The target is holo-[acyl-carrier-protein] synthase from Pseudomonadota, the enzyme that attaches a phosphopantetheine arm to acyl carrier protein.

Target sequence: MIIGLGSDICNIRRVEKAYERFGGRFLARCFGAEERRELDAIGGDKARFTASLAKRFAAKEAFVKALGTGFAHGISWAEIEVVHLPGGRPAFRVSGQAEAVLRKIIPASRLWLSLSDDYPLAQAVVIIESC

The site is largely helical, spanning parts of residues 14–30 along with Phe57, Glu61, Trp77 and Glu79, and it includes a strand at 8–10 and a loop at 74–76. The binder is a 119-residue nanobody, numbered sequentially rather than by an antibody scheme.

Starting binder: QVQLAETGGGLVQPGGARTLSCAASESIFSFHDIGWYRQAPGKPRELVAEILPNGRTFYGDSLKGRFTISRDNAANTVNLQMNNLAPEDTALYYCNALRIRNHDFNEYWGQGTQVTVSS

Predicted starting complex, target first:
């Protein structure tokens, strides 16, 4: 049973400006360790890097919309990680307070994630499904 | 309009202690991550400590547990307790407030307060 649906559209230019202004603080606050490893692997391709930042940012927004709480109860951006499975499919890795809030609302769930970008826009759609 | 006001700087002897205080407006105190940065002459500004509205804390790597950040909800202040101060801790200390919300980034800086550790 679908128990939550969220979507978000993110302007890549705004996320790029945040990164230019706040640098590593932005990355450390908004992206988890596994996400930062994936971002580092992109290397010097600035367009792919900034699109990836924006898609991940949109995914986290879409997730908290699907959850229905927003970034309440001490949930951190970095606790809602976007990772890529073998074959390149995006998926969530949720930890810390974000995981605790999710488990409190839905003891057993599946998370579905789809990402897209067409400059200057990035989009994410999230479905929370009860097991 | 002044959004953040630092107090508590001054001259201190090596091995001494000092508490810096950052007074914030009620709205900033309630919704922003508030922290302390420092900048020694000729060096880049570095994170000292940061505390989130929910009380979670983050510390810069070089502090070796000598500094403690806390919130005083009654006074709307964020305090930095500095212990066992050394000459390398001499710097201009800045309060910073940052809020990240729905594609919106809101940041304030204080004017800074000087801490000088005499050799």
């Amino acid at each position: 049973m679908i128990i939550g649906l969220g979507s978000d559209i993110c302007n890549i230019r705004r996320v790029e400006k945040a990164y230019e202004r706040f640098g590593g603080r932005f990355l450390a606050r908004c992206f988890g360790a596994e996400e930062r490893r994936e971002l580092d692997a992109i290397g010097g391709d600035k367009a792919r890097f900034t699109a990836s930042l924006a898609k991940r940012f949109a995914a986290k927004e879409a997730f908290v919309k699907a959850l229905g709480t927003g970034f309440a109860h001490g949930i951190s951006w970095a606790e809602i990680e976007v990772v890529h499975l073998p074959g390149g499919r995006p998926a969530f890795r949720v930890s810390g307070q974000a995981e605790a809030v999710l488990r409190k609302i839905i003891p057993a769930s599946r998370l579905w994630l789809s990402l897209s970008d067409d400059y200057p826009l990035a989009q994410a759609v999230v479905i929370i499904e009860s097991c | 309009q002044v959004q953040l006001a630092e107090t508590g700087g001054g001259l201190v002897q090596p091995g001494g202690a000092r508490t810096l205080s950052c007074a914030a407006s009620e709205s900033i105190f309630s919704f922003h991550d508030i922290g302390w940065y420092r900048q020694a002459p000729g060096k880049p500004r570095e994170l000292v400590a940061e505390i989130l509205p929910n009380g979670r804390t983050f510390y810069g790597d070089s502090l070796k547990g000598r500094f403690t950040i806390s919130r005083d909800n009654a006074a709307n202040t964020v305090n930095l307790q500095m212990n066992n101060l050394a000459p390398e801790d001499t710097a201009l200390y800045y309060c910073n407030a940052l809020r990240i919300r729905n594609h919106d980034f809101n940041e304030y800086w204080g004017q800074g307060t000087q801490v000088t550790v005499s050799s």

All structures and outcomes here are computed predictions and may differ from real binding. Each variant mutates the parent, meaning the best binder so far, and is compared with it.

## Positions 50 and 105

What do Glu50Asp in CDR2 and Phe105Tyr in CDR3 do? The starting binder has no reliable pose, so neither original residue has known contacts.

Result: The score is essentially unchanged. The pose remains uncertain after these conservative mutations, and the starting binder stays the parent.

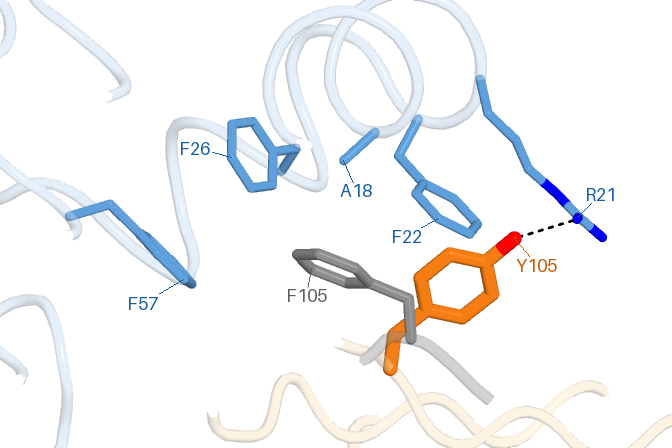
Phe105Tyr near target Ala18, Phe22 and Phe26, with the old side chain gray, the new one orange and target residues blue. The close-ups each come from a single predicted structure, whose polar contacts are dashed; only those that persist from model to model count as bonds in the text.

## Positions 33 and 105

What if that same unplaced binder receives Asp33Trp in CDR1 and Phe105Leu?

Result: Predicted affinity increases greatly, and this variant becomes the parent. A pose emerges with Trp33 against target Arg29 and Cys30, and Leu105 against target Phe22. Trading a charge for a broad ring plausibly supplies a packing surface, though the mutations are not tested separately.

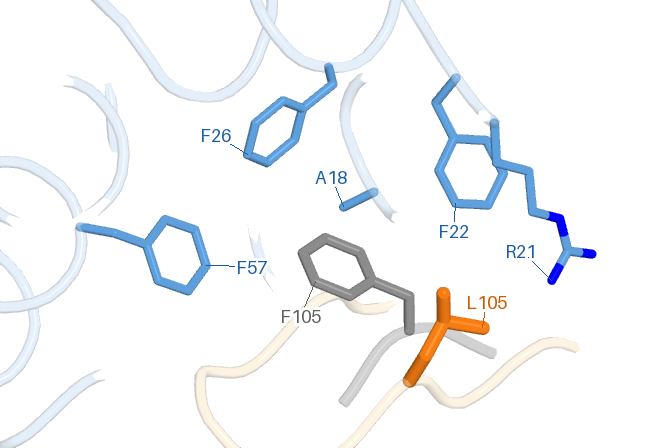
Phe105Leu near target Ala18, Phe22 and Phe26.

## Positions 52 and 104

How do Leu52Gln and Asp104Gln fare? Leu52 in CDR2 rests on target Arg29, while Asp104 in CDR3 grazes target Arg14.

Result: The modelled interaction gets much weaker. Gln52 hydrogen-bonds to target Ser76 and Gln104 lies against Arg14, but salt bridges from binder Glu50 to target Arg25 and binder Arg101 to target Glu61 disappear. The new contacts probably cannot repay those losses.

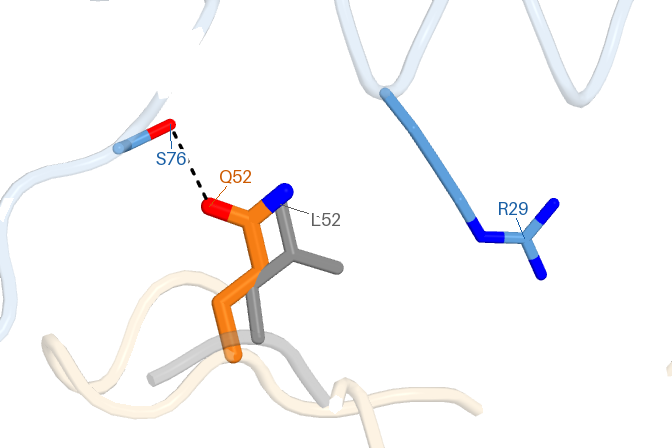
Leu52Gln with target Arg29 and Ser76.

## Position 32

What does His32Phe do in CDR1, where the histidine has no stable target contact?

Result: It is predicted to impair binding. Phe32 finds no lasting partner either, and binder Ile100 moves from target Phe22 and Phe26 to Trp77, suggesting an indirect disturbance.

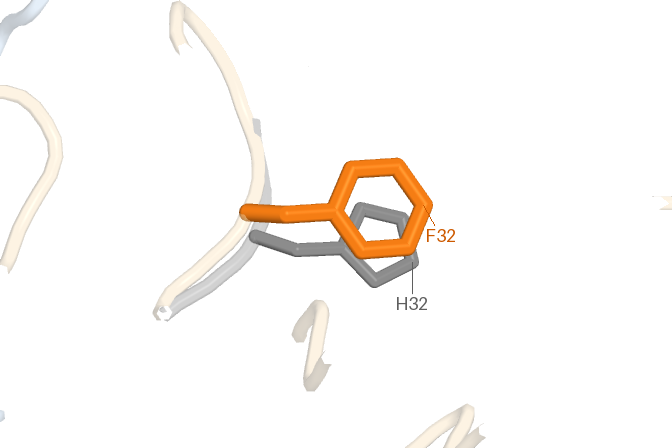
His32Phe, with no target residue close enough to draw.

## Positions 31 and 100

What about Phe31Lys with Ile100Leu? Phe31 in CDR1 brushes target Phe71 and Ala72, and Ile100 in CDR3 sits on target Phe22 and Phe26.

Result: The variant is inferior by the score. Leu100 keeps both aromatic partners, while Lys31 makes no consistent contact. Losing a small hydrophobic touch may matter, but the contacts explain little.

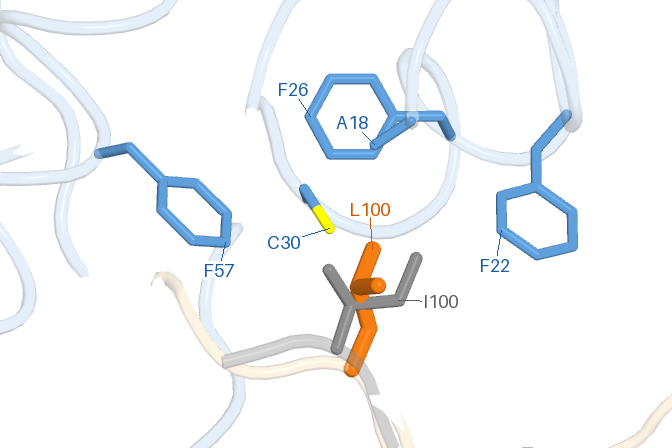
Ile100Leu among target Phe22, Phe26 and Phe57.

## Positions 32 and 101

How does His32Phe behave alongside Arg101Ile? His32 has no regular partner, whereas Arg101 in CDR3 forms a salt bridge with target Glu61 and leans on target Trp77.

Result: Predicted affinity decreases. Neither new residue engages the target steadily, and binder Asn102 loses its hydrogen bond to target Asp8. Since His32Phe alone also scores lower, the cost of removing the arginine is unclear.

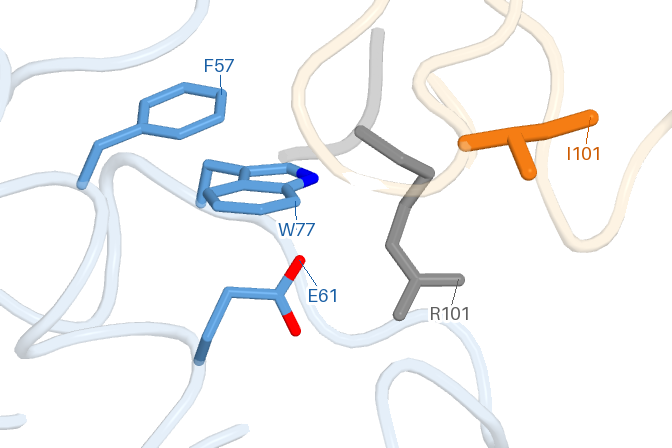
Arg101Ile with target Phe57, Glu61 and Trp77.

## Positions 52 and 58

What follows from Leu52Ile and Phe58Met in CDR2? Both original residues press on target Arg29, and Phe58 also meets target Ala28.

Result: The pair is predicted to be very harmful. Ile52 only skims target Ser76, and Met58 retains just Ala28. Both leave Arg29, so shape probably matters here beyond hydrophobicity.

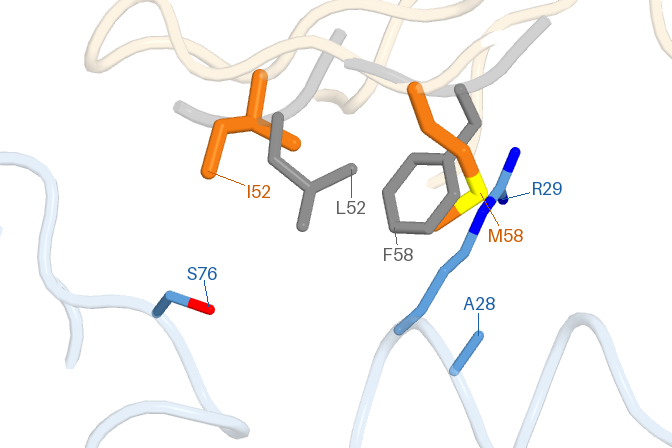
Leu52Ile and Phe58Met with target Ala28, Arg29 and Ser76.

## Positions 29 and 32

What happens when Phe29Ser accompanies His32Phe? Neither original CDR1 residue holds a steady contact with the target.

Result: The modelled interaction gets stronger, making this the new parent. The pose shifts, and Phe32 now nestles against target Arg29, Cys30 and Trp77. Binder Trp33 leaves Cys30 and gains target Phe22 and Arg25, while framework Tyr37 also reaches Arg25. His32Phe alone scored lower on the same parent, so Phe29Ser makes the difference in this pairing. Ser29 has no target partner and may instead let CDR1 rearrange.

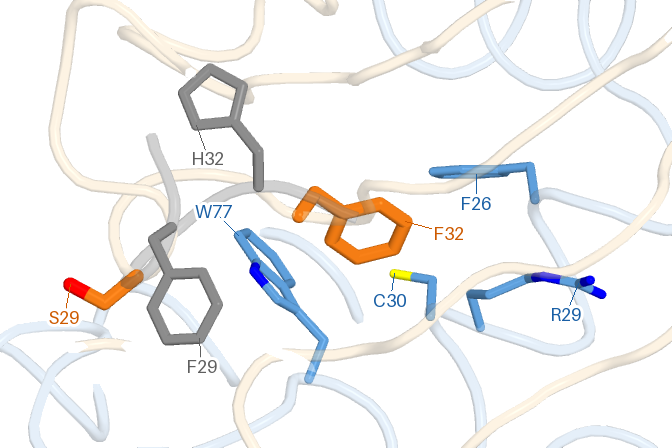
His32Phe and Phe29Ser with target Phe26, Arg29, Cys30 and Trp77.

## Position 105

What does the reversion Leu105Phe do, now that the leucine lies against target Ala18, Phe22 and Phe26?

Result: It is predicted to improve binding and is carried forward. Phe105 keeps Ala18 and Phe26 and exchanges Phe22 for target Phe57. A larger, flat, nonpolar ring likely fills this aromatic patch better.

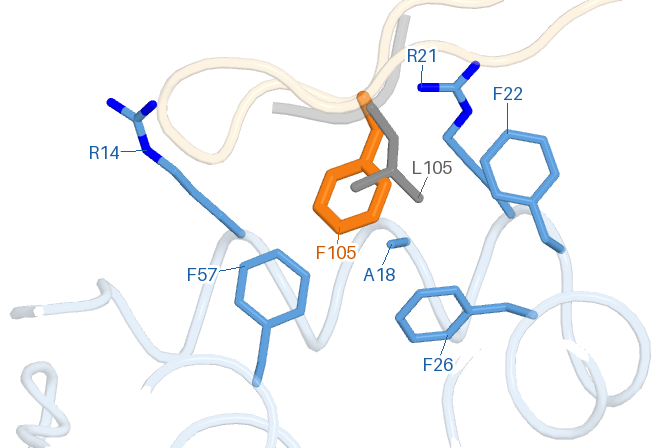
Leu105Phe among target Ala18, Phe22, Phe26 and Phe57.

## Position 52

What is the effect of Leu52Phe, where the leucine packs against target Arg29?

Result: Predicted affinity decreases sharply. Phe52 still meets Arg29, but binder Asn54 loses its hydrogen bonds to target Ser76, and binder Phe32 leaves target Phe26. The bulkier ring may push neighboring contacts out of alignment.

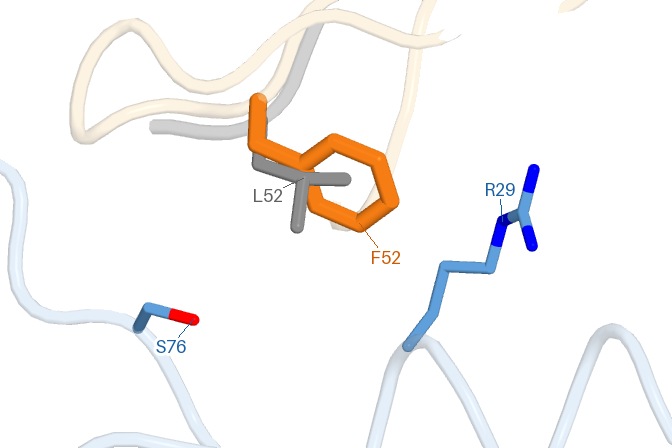
Leu52Phe with target Arg29 and Ser76.

## Positions 54 and 105

How do Asn54Tyr and Phe105Tyr compare with the parent? Asn54 in CDR2 hydrogen-bonds to target Gly74, Ser76 and Glu79, while Phe105 contacts target Ala18, Phe26 and Phe57.

Result: This variant is far inferior by the score. Tyr54 merely rests on Gly74, and Tyr105 swaps Phe57 for target Val15. The lost hydrogen-bond network is a likely cost, though both mutations may contribute.

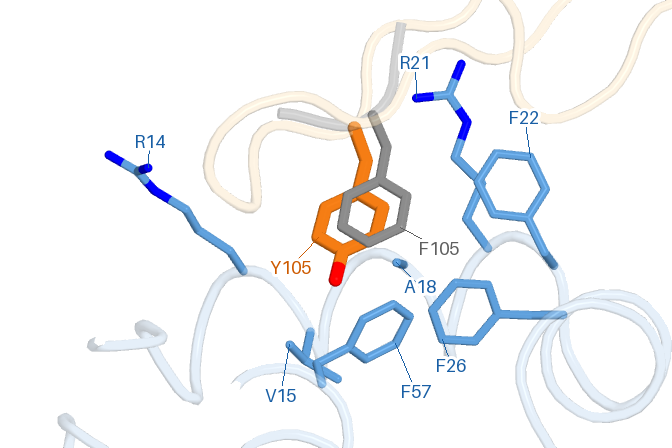
Phe105Tyr with target Val15, Ala18, Phe26 and Phe57.

## Position 53

What does Pro53Gln do in CDR2, where the proline sits against target Gly74?

Result: It is predicted to impair binding severely. Gln53 hardly reaches target Phe71, and binder Asn54 loses backbone hydrogen bonds with target Gly74 and Ser76. Proline's rigid ring probably holds this turn in shape for the target loop.

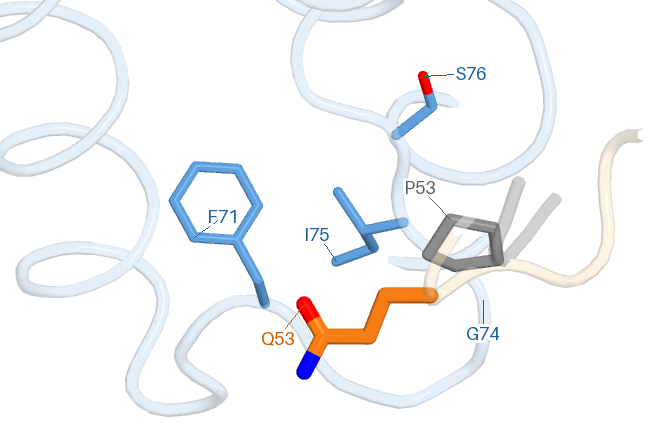
Pro53Gln with target Phe71, Gly74 and Ser76.

## Position 105

What does Phe105Tyr do by itself, adding a hydroxyl to the ring that touches target Ala18, Phe26 and Phe57?

Result: The modelled interaction gets weaker. Tyr105 keeps all three partners and adds target Arg14, so lost contacts are not the explanation. The hydroxyl may be costly to bury without a hydrogen-bond partner.

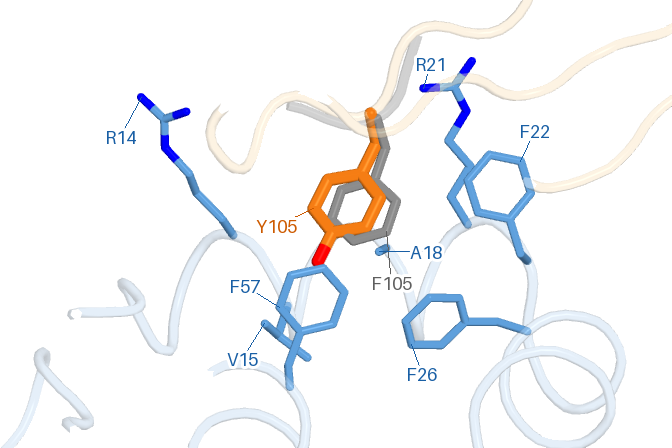
Phe105Tyr with target Arg14, Ala18, Phe26 and Phe57.

## Positions 53 and 107

What about Pro53Lys with Glu107Ile? Pro53 meets target Gly74, and Glu107 in CDR3 forms a salt bridge with target Arg21 while touching target Phe22.

Result: Predicted affinity decreases greatly. Ile107 keeps both neighbors but cannot pair with the charge. Lys53 just brushes target Phe71, and binder Asn54 again loses backbone bonds to the target loop. This echoes Pro53Gln, although the missing salt bridge may add to the cost.

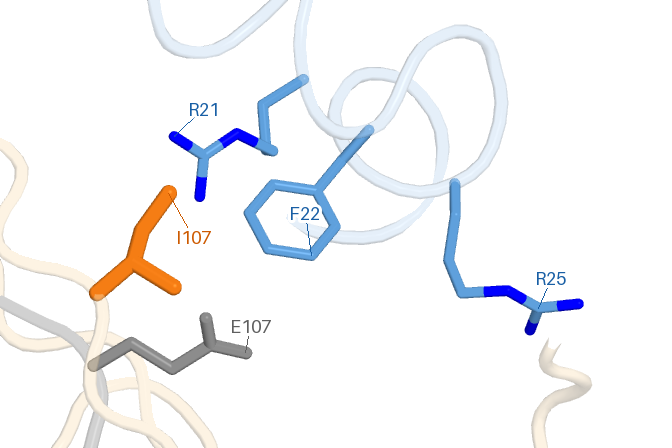
Glu107Ile with target Arg21, Phe22 and Arg25.

## Positions 102 and 105

How does Asn102Ile combine with Phe105Tyr? Asn102 lightly touches target Arg14, and Phe105 lies on target Ala18, Phe26 and Phe57.

Result: The modelled interaction gets far weaker. Ile102 sits against target Asp8 and Glu61, and Tyr105 now contacts target Lys17, Ala18 and Phe22. Binder His103 loses its hydrogen bond to Asp8 and its packing on target Cys10 and Phe57. The drop exceeds that of Phe105Tyr alone, perhaps because a greasy side chain beside two acids displaces CDR3.

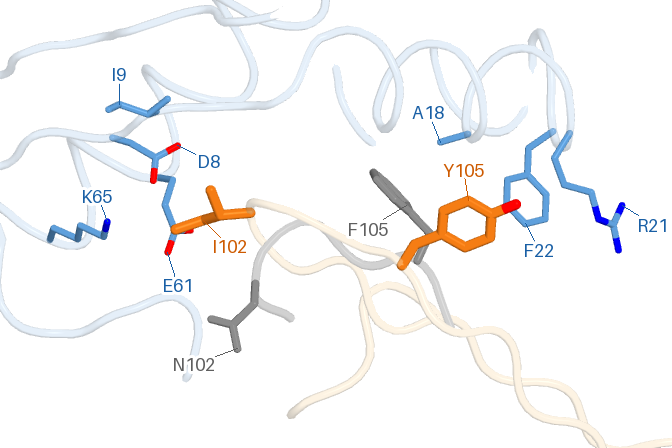
Phe105Tyr and Asn102Ile with target Asp8, Ala18, Phe22 and Glu61.

## Positions 50 and 54

What do Glu50Ser and Asn54Ser do? Glu50 forms salt bridges with target Arg25 and Arg29, and Asn54 bonds to target Gly74, Ser76 and Glu79.

Result: Together they are predicted to be highly harmful. Ser50 offers only a hydrogen bond to Arg25, and Ser54 has no lasting contact. Binder Tyr37 and Asn96 also lose their packing and hydrogen bond, respectively, with Arg25. Serine seems too short to replace these polar links, and it lacks glutamate's charge.

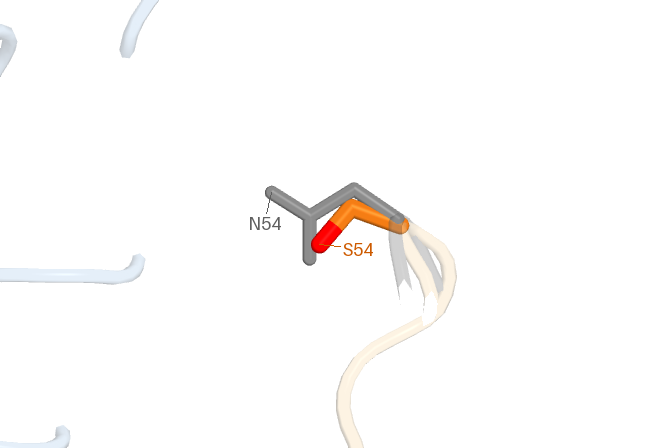
Asn54Ser, with the old binder laid onto the new pose and no target residue close enough to draw.

## Positions 56 and 105

What comes of Arg56Tyr with Phe105Asn? Arg56 in CDR2 grazes target Ala28, while Phe105 packs against target Ala18, Phe26 and Phe57.

Result: By the score, the variant is greatly inferior. The pose shifts, Tyr56 scarcely touches target Glu79, and Asn105 has no stable partner. Binder Pro53 and Asn54 lose links to target Gly74. A small polar residue probably cannot anchor the aromatic patch, though neither mutation is isolated.

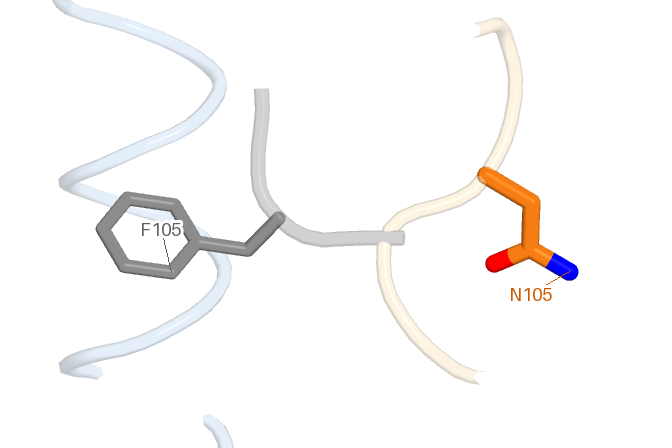
Phe105Asn, with the old binder laid onto the new pose and no target residue close enough to draw.

## The best design and what the target wants

The best design carries Phe29Ser, His32Phe and Asp33Trp, with position 105 back at phenylalanine. It is far superior to the start by the score, and its interface is confidently predicted.

Final binder: QVQLAETGGGLVQPGGARTLSCAASESISSFFWIGWYRQAPGKPRELVAEILPNGRTFYGDSLKGRFTISRDNAANTVNLQMNNLAPEDTALYYCNALRIRNHDFNEYWGQGTQVTVSS

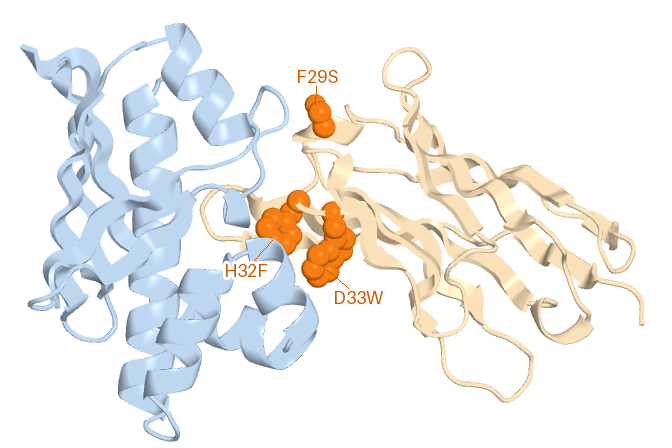
The final complex, with the target pale blue, the binder pale orange and side chains that differ from the start as orange spheres.

The predictions favor aromatic packing on the target's helices. Binder Phe32, accompanied by Ser29, meets target Phe26, Arg29, Cys30 and Trp77, while binder Trp33 covers target Phe22, Arg25 and Arg29. At binder position 105, phenylalanine suits target Ala18, Phe26 and Phe57 better than leucine or tyrosine.

They also favor acids opposite the target's arginines: binder Glu50 with Arg25 and Arg29, Asp104 with Arg14, and Glu107 with Arg21, although none is tested alone. In CDR2, they favor Leu52 and Phe58 against target Arg29, rigid Pro53 at target Gly74, and Asn54 hydrogen-bonding to target Gly74, Ser76 and Glu79.

The models disfavor extra bulk at binder position 52, flexible replacements for Pro53, polar groups at 105 and a hydrophobic residue at 102 beside the target's acids. New contacts seldom compensate for disturbing the CDR2 hydrogen bonds.